The target is a response regulator receiver protein from Beijerinckiaceae.

Target sequence: MSGDGQTKPRILIVEDEPFIALTLEDMLDELGFALVATVSQVGEALDLAGREQLDCALLDVNLGSEKIDPVADLLAQRGCKFIFTTGYGRSGIPAGHTDRPVLQKPFRMDDLSSVLKATLDSPAAG

Starting minibinder sequence: SAREARIRELEGLMEIYARFYVILVREMQARGIELPESKYVSRVPDVARALSRMPEFDEARMNKIQLALVRKYRVLRDFFLGLYRELQRLRQ

Predicted structure:
Amino acid sequence: MSGDGQTKPRILIVEDEPFIALTLEDMLDELGFALVATVSQVGEALDLAGREQLDCALLDVNLGSEKIDPVADLLAQRGCKFIFTTGYGRSGIPAGHTDRPVLQKPFRMDDLSSVLKATLDSPAAG
Amino acid sequence: SAREARIRELEGLMEIYARFYVILVREMQARGIELPESKYVSRVPDVARALSRMPEFDEARMNKIQLALVRKYRVLRDFFLGLYRELQRLRQ
Repeated sequence: MSGDGQTKPRILIVEDEPFIALTLEDMLDELGFALVATVSQVGEALDLAGREQLDCALLDVNLGSEKIDPVADLLAQRGCKFIFTTGYGRSGIPAGHTDRPVLQKPFRMDDLSSVLKATLDSPAAG
Repeated sequence: SAREARIRELEGLMEIYARFYVILVREMQARGIELPESKYVSRVPDVARALSRMPEFDEARMNKIQLALVRKYRVLRDFFLGLYRELQRLRQ
């Protein structure tokens, strides 16, 4: 049993840059989160977002030629929280989700920890 | 032009990864991993030079955290140098 007496929040990573994906995976492990999966393509992300119980997802807006919009739309429809990661400010943030939290690259452990805590602690309807 | 737009795109991306390099190297040093480059290497050409001179890490004597950092260093090296070569080719 890998739990620490409490259920770890379950996180999906959608990121196609190997260094950044590995960095996020290591950071989530150190922060005490459960990694559901790391996927690099929208199709895989849609499949997991439609089937898995997720507490949050980290969504890269810079997925090569693919748009992250369908994944964000599905997660919003399911009431799942998510955070965008970006290297170019707000460029590429889906228009229907401009109020979602953003993690600017490059980021440190503290940046990820702060945005995850703020996101997971937010009331669903506030 | 398309060529100039691609150059600017690569320059921006490489600046982001150079900053990630600084973060990674500082953590590696804090965890006792020896690196031959001096601190404060942060400019794209200097980062490329440092990554091209990657040392042979004594992985048999490393713990799980150190091995994860070395793995990330190799991934960053391969990706960064690939992009840098493309940028240099476009600039001639």

All structures and binding effects described here come from computation, not from measurement.

## Step 1: I16M + R19G

Problem: What does I16M + R19G, in the binder's first helix, do to the starting design?

Solution: The variant is predicted to bind far more tightly and becomes the reference. Binder I16 lies against target G87 and K105, whereas M16 reaches target I20, Y88 and K105. G19 gives up most of the arginine's contact with target P106, while binder E15 and I23 pick up target Y88 and F107, respectively. Flexible methionine may fit this largely nonpolar patch better, though either substitution could drive the gain.

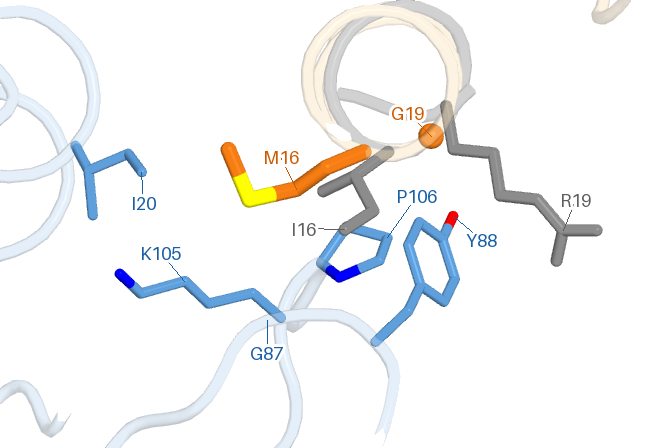
I16M + R19G near target I20, G87, Y88, K105 and P106, with old side chains gray, new ones orange and target residues blue. The close-ups each come from a single predicted structure, whose polar contacts are dashed; the text goes by what most predictions agree on, which may be fewer bonds.

## Step 2: R26E + K72Q

Problem: How does the reference respond to R26E + K72Q, in helices 1 and 3?

Solution: Predicted binding is much tighter, and both substitutions carry forward. Binder R26 holds a positive charge near target R108, and E26 turns that likely repulsion into a salt bridge. Binder Q72 still rests on target L22 and trades the lysine's salt bridge with target D26 for a hydrogen bond. Binder K64 also gains a salt bridge to target D29. The charge reversal is a plausible cause, but it is not tested alone.

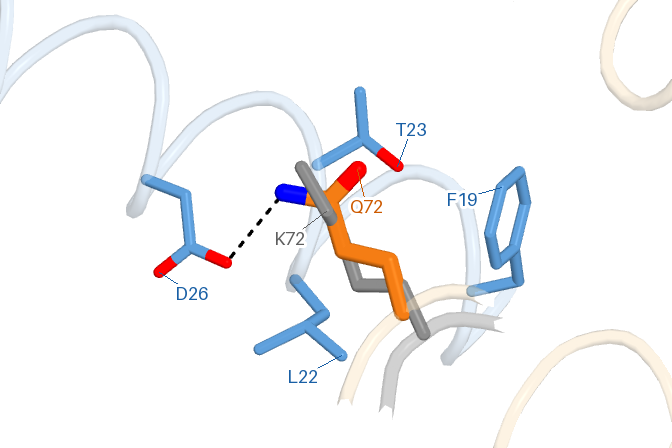
K72Q beside target F19, L22, T23 and D26.

## Step 3: Y17E + A30R

Problem: Y17E + A30R adds two charges to binder helix 1. What follows?

Solution: This design is predicted to bind far more weakly, so the reference stands. Binder Y17 hydrogen-bonds to target E17 and packs against target F19 and I20. Glutamate loses these contacts and puts one negative charge beside another. Binder R30 gains a salt bridge with target E30, but binder K64 and R71 lose theirs with target D29 and D26. The new pairing apparently cannot offset the losses.

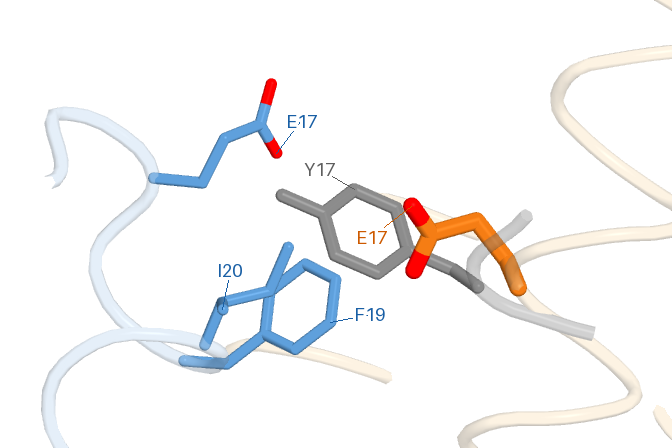
Y17E with target E17, F19 and I20.

## Step 4: Y17K + V75N

Problem: What happens with Y17K + V75N, which puts lysine in helix 1 and asparagine in helix 3?

Solution: Predicted binding is about unchanged, and the reference is kept. Binder K17 replaces the tyrosine's hydrogen bond and packing with a salt bridge to target E17. Binder N75 keeps the valine's contact with target F19 but not L22. Binder F79 gains both of those target residues, while contacts elsewhere drop out, including binder R31 with target E30. Gains and losses may roughly cancel.

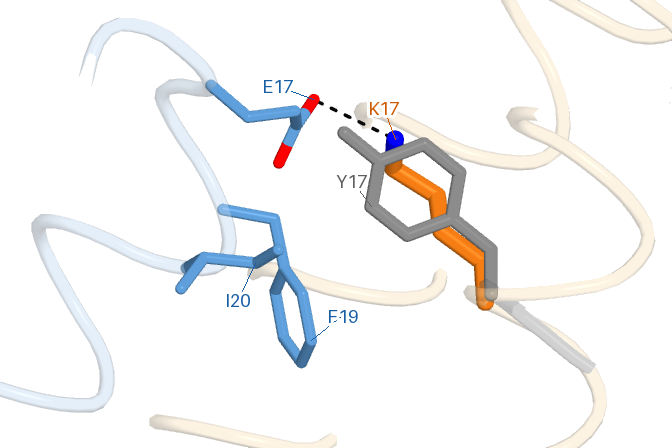
Y17K alongside target E17, F19 and I20.

## Step 5: M16Y + Q72A

Problem: M16Y + Q72A enlarges one binder side chain and shortens another. How does it fare?

Solution: Much weaker binding is predicted, and the pair is dropped. In the reference, binder M16 fits against target I20 and K105, and binder Q72 hydrogen-bonds to target D26. The variant cannot be placed reliably on the target, so its contacts are unknown. A rigid ring may fit poorly where methionine can bend, and alanine has no side-chain hydrogen bond to offer.

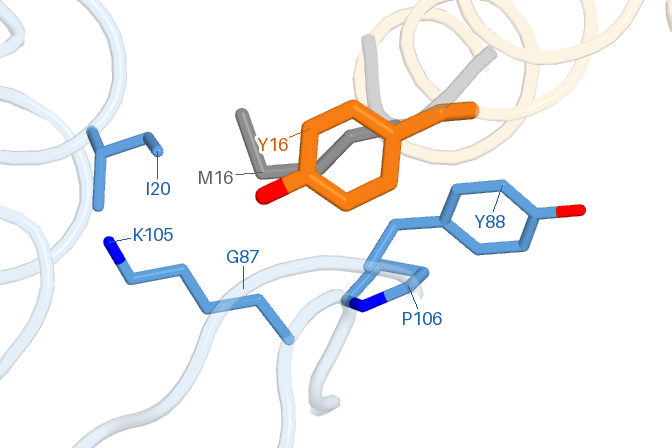
M16Y near target I20, G87, Y88, K105 and P106.

## Step 6: Y17R + R71P

Problem: What is the effect of Y17R + R71P, in the binder's first and third helices?

Solution: The variant is predicted to bind far more weakly and is set aside. No dependable binding arrangement emerges. The substitutions remove binder Y17's ring and binder R71, which touches target L22 and forms a salt bridge with target D26. Since a positive residue at binder position 17 is tolerated in step 4, suspicion falls on proline, which tends to disrupt helices, although arginine may contribute.

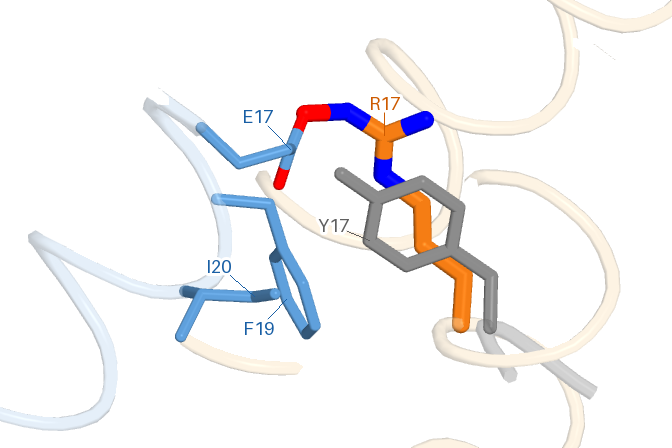
Y17R next to target E17, F19 and I20.

## Step 7: M16Q + L76M

Problem: M16Q + L76M keeps both binder side chains near their former size. How does it compare with the reference?

Solution: Computed binding is far weaker, and neither substitution is kept. Binder Q16 retains target K105 but loses target I20, while binder M76 touches target F19 as leucine does. Binder Y17 also loses target I20. A polar amide probably covers that hydrophobic side chain less well than methionine, but a cost from L76M cannot be excluded.

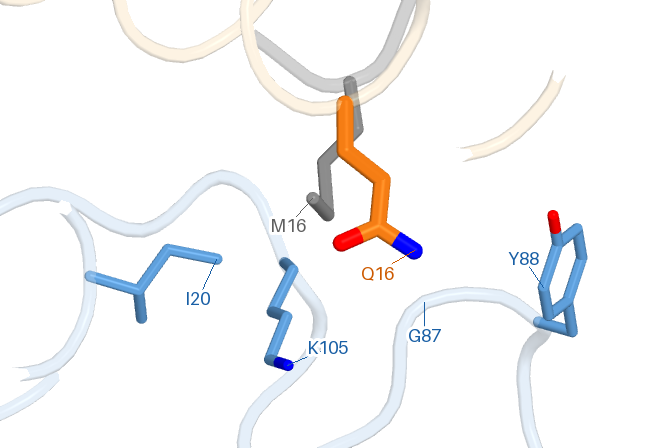
M16Q with target I20, G87, Y88 and K105.

## Step 8: R71Y + Q72N

Problem: What comes of changing two neighbors in binder helix 3 with R71Y + Q72N?

Solution: The design is predicted to bind more weakly, leaving the reference in place. Both new residues still meet target L22, and binder N72 preserves the hydrogen bond to target D26. Binder Y71, however, cannot make the arginine's salt bridge to that aspartate, and the bridge from binder K64 to target D29 also disappears. This acidic stretch of the target seems to prefer positive partners.

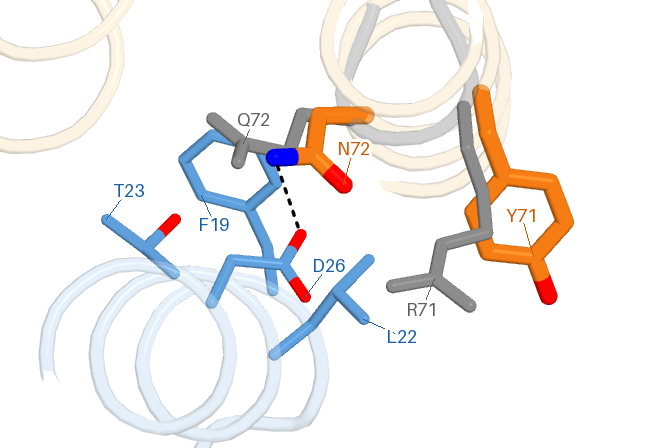
R71Y + Q72N beside target F19, L22, T23 and D26.

## Step 9: I23Q + L76P

Problem: I23Q + L76P replaces a branched side chain in each of helices 1 and 3. What is the result?

Solution: Predicted binding weakens sharply, so the reference stays. There, binder I23 lies along target loop residues P106, F107 and R108, and binder L76 meets target F19. The variant's position on the target is too uncertain to assign contacts. Glutamine may be too polar for the loop, and proline may distort helix 3.

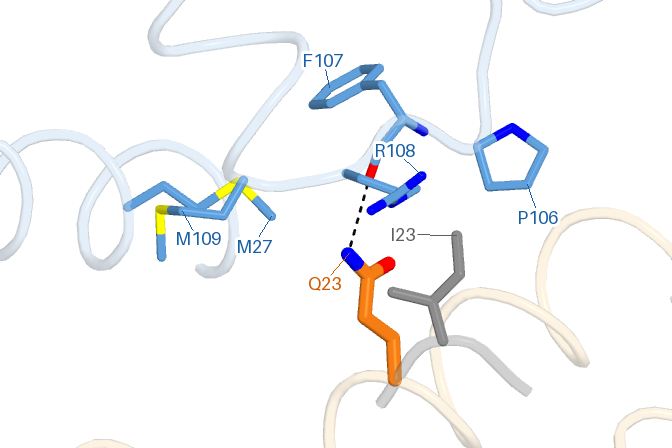
I23Q near target M27, P106, F107, R108 and M109.

## Step 10: F20D + L76F

Problem: What if F20D + L76F removes an aromatic ring from helix 1 and adds one to helix 3?

Solution: The variant is expected to bind much more weakly and is discarded. Binder F20 normally nestles among target F19, I20, K105, P106 and F107, spanning a helix and a loop. Aspartate would bring a charge into this mostly nonpolar site, and binder F76 might crowd target F19. Both ideas are inferences, as the variant yields no trustworthy complex.

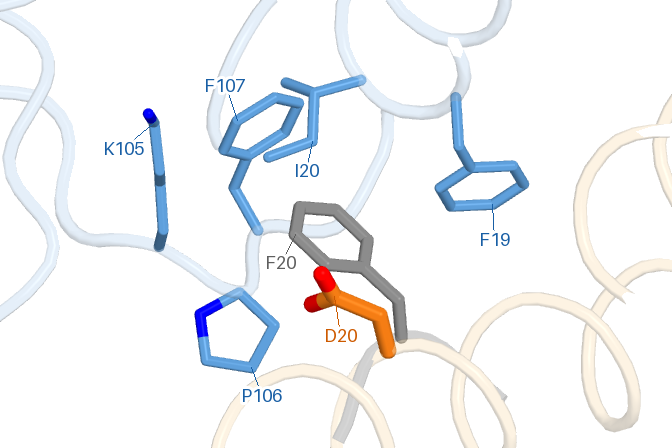
F20D, with the variant overlaid on the reference's pose, among target F19, I20, K105, P106 and F107.

## Step 11: I23A + V75F

Problem: How does I23A + V75F, with less bulk in helix 1 and more in helix 3, affect the binder?

Solution: Weaker binding is predicted, and the reference is unchanged. Binder A23 keeps target R108 but loses the isoleucine's contacts with target P106 and F107. Binder F75 adds target P18 to the valine's partners, F19 and L22, yet binder L24 and R71 lose their packing on those two. The ring may displace its neighbors while alanine leaves the target loop less covered.

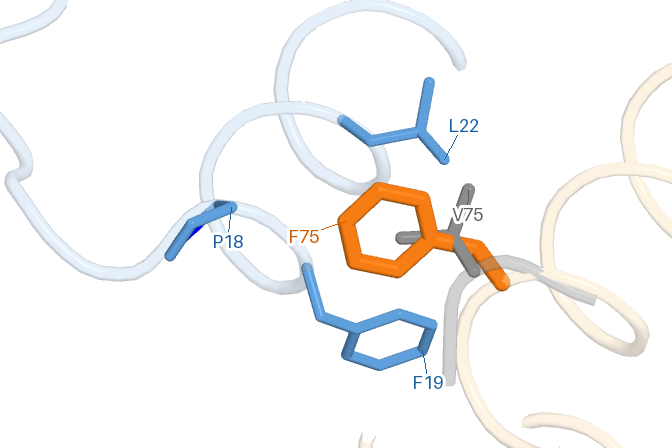
V75F with target P18, F19 and L22.

## Step 12: F20S + L24F

Problem: F20S + L24F moves a phenylalanine one turn along binder helix 1. What does that do?

Solution: This pair is predicted to bind far more weakly and is not retained. In the reference, binder L24 touches only target F19, whereas binder F20 also reaches target I20 and the loop from K105 to F107. With no clear placement for the variant, a reasonable guess is that serine leaves a gap that a ring one turn away cannot fill.

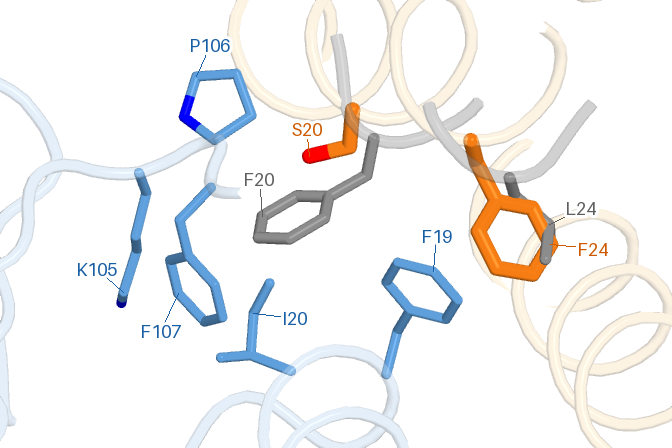
F20S + L24F near target F19, I20, K105, P106 and F107.

## Step 13: F20R + R31K

Problem: Where does F20R + R31K, both in binder helix 1, stand against the reference?

Solution: Its modelled binding is far weaker, so the reference holds. The new contacts cannot be established. Lysine keeps the charge that binder R31 uses to pair with target E30, making it the milder change on chemical grounds. Arginine is large, but its charged tip probably suits the hydrophobic site around binder F20 poorly.

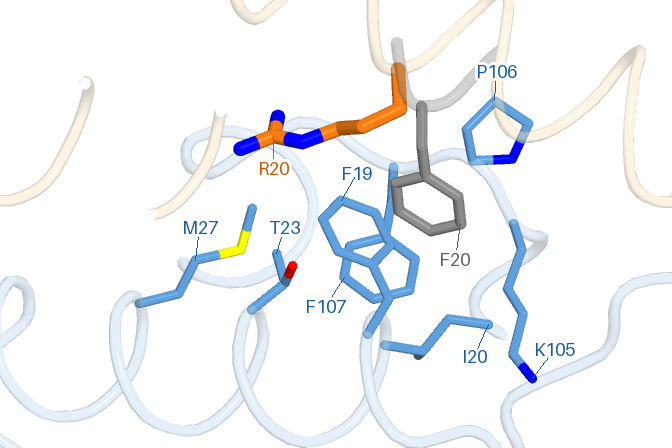
F20R among target F19, I20, T23, M27, K105, P106 and F107.

## Step 14: F20L + I23L

Problem: F20L + I23L keeps both helix 1 positions hydrophobic. How does the design respond?

Solution: It is predicted to bind much more weakly, and both substitutions are dropped. Binder F20 and I23 jointly cover target P106 and F107 in the reference, but the variant settles into no convincing arrangement. Shape may matter as well as hydrophobicity: leucine lacks the flat face of phenylalanine and branches differently from isoleucine. The two effects cannot be separated here.

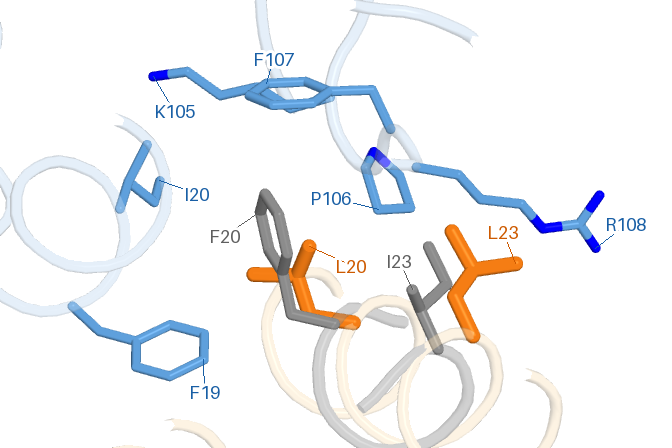
F20L + I23L beside target F19, I20 and K105 through R108.

## Step 15: L13K + F79T

Problem: What happens when L13K + F79T makes a hydrophobic position polar in each of helices 1 and 3?

Solution: The variant is predicted to bind more tightly and becomes the reference. Binder L13 only grazes target E17, whereas K13 forms a salt bridge with it. Binder F79 rests on target E17 and P18, while T79 has no lasting contact, and binder V75 now reaches target P18. Binder Y17 stops packing on target E17 but keeps its hydrogen bond. That glutamate may favor a charged partner over nonpolar neighbors, though neither substitution is tested alone.

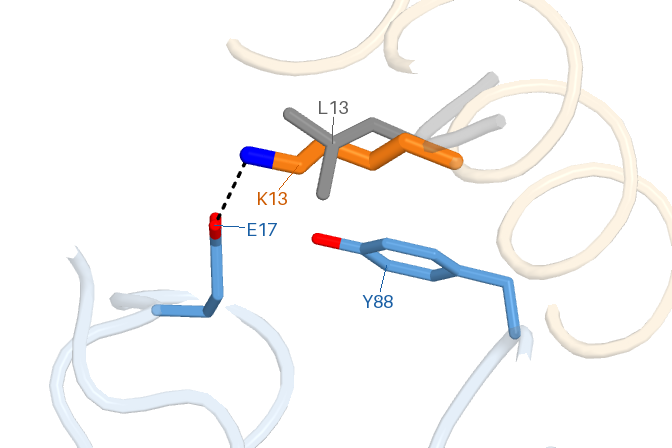
L13K with target E17 and Y88.

## Step 16: K13R + Q72V

Problem: K13R + Q72V keeps a positive charge in helix 1 and puts valine in helix 3. What is the outcome?

Solution: Far weaker binding is predicted, and the reference remains. Binder R13 preserves the salt bridge with target E17. Binder V72 touches target F19 and L22 but lacks the glutamine's hydrogen bond to target D26, and binder M16 loses target I20. Losing the polar contact may be costly, which would agree with step 5, although both variants carry a second substitution.

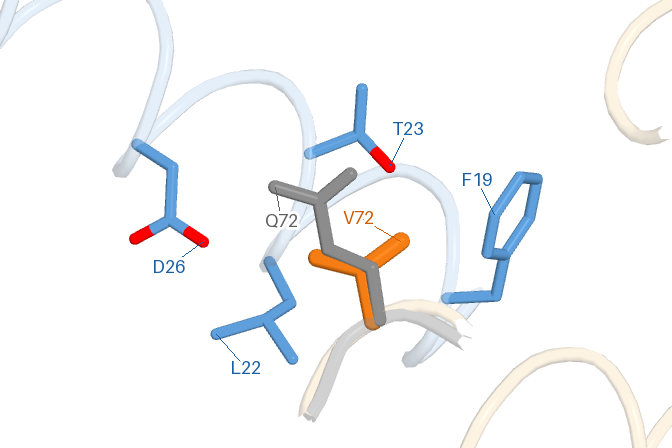
Q72V near target F19, L22, T23 and D26.

## The resulting design

The best design overall comes from step 15. It carries L13K + I16M + R19G + R26E + K72Q + F79T and is predicted to bind far more tightly than the start, with a confidently modelled interface.

Final sequence: SAREARIRELEGKMEMYAGFYVILVEEMQARGIELPESKYVSRVPDVARALSRMPEFDEARMNKIQLALVRQYRVLRDTFLGLYRELQRLRQ

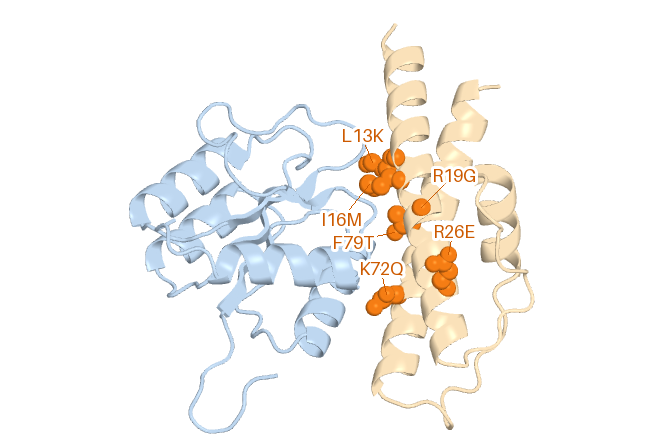
The whole final complex, with the target pale blue, the binder pale orange and side chains that differ from the start as orange spheres.

The predictions favor a hydrophobic center with well-matched shapes. On binder helix 1, that means aromatic F20 between the target's F19 and its K105 to F107 loop, branched I23 against target P106 through R108, and flexible M16 on target I20 and Y88. Binder Y17 adds packing and a hydrogen bond, though lysine is tolerated there in one pairing. On helix 3, binder V75 and L76 cover target F19.

Around this center, the predictions favor complementary charges: binder K13 with target E17, binder E26 with target R108, and binder R31, K64 and R71 with target E30, D29 and D26, respectively. Binder position 72 does best as glutamine, hydrogen-bonded to target D26.

Because the substitutions come in pairs, single-position preferences remain inferences. With that limit, the predictions argue against replacing binder F20, shrinking I23, putting polar side chains at binder positions 16 or 23, or small nonpolar ones at 72. They also disfavor proline in helix 3 and like charges facing target E17 or R108.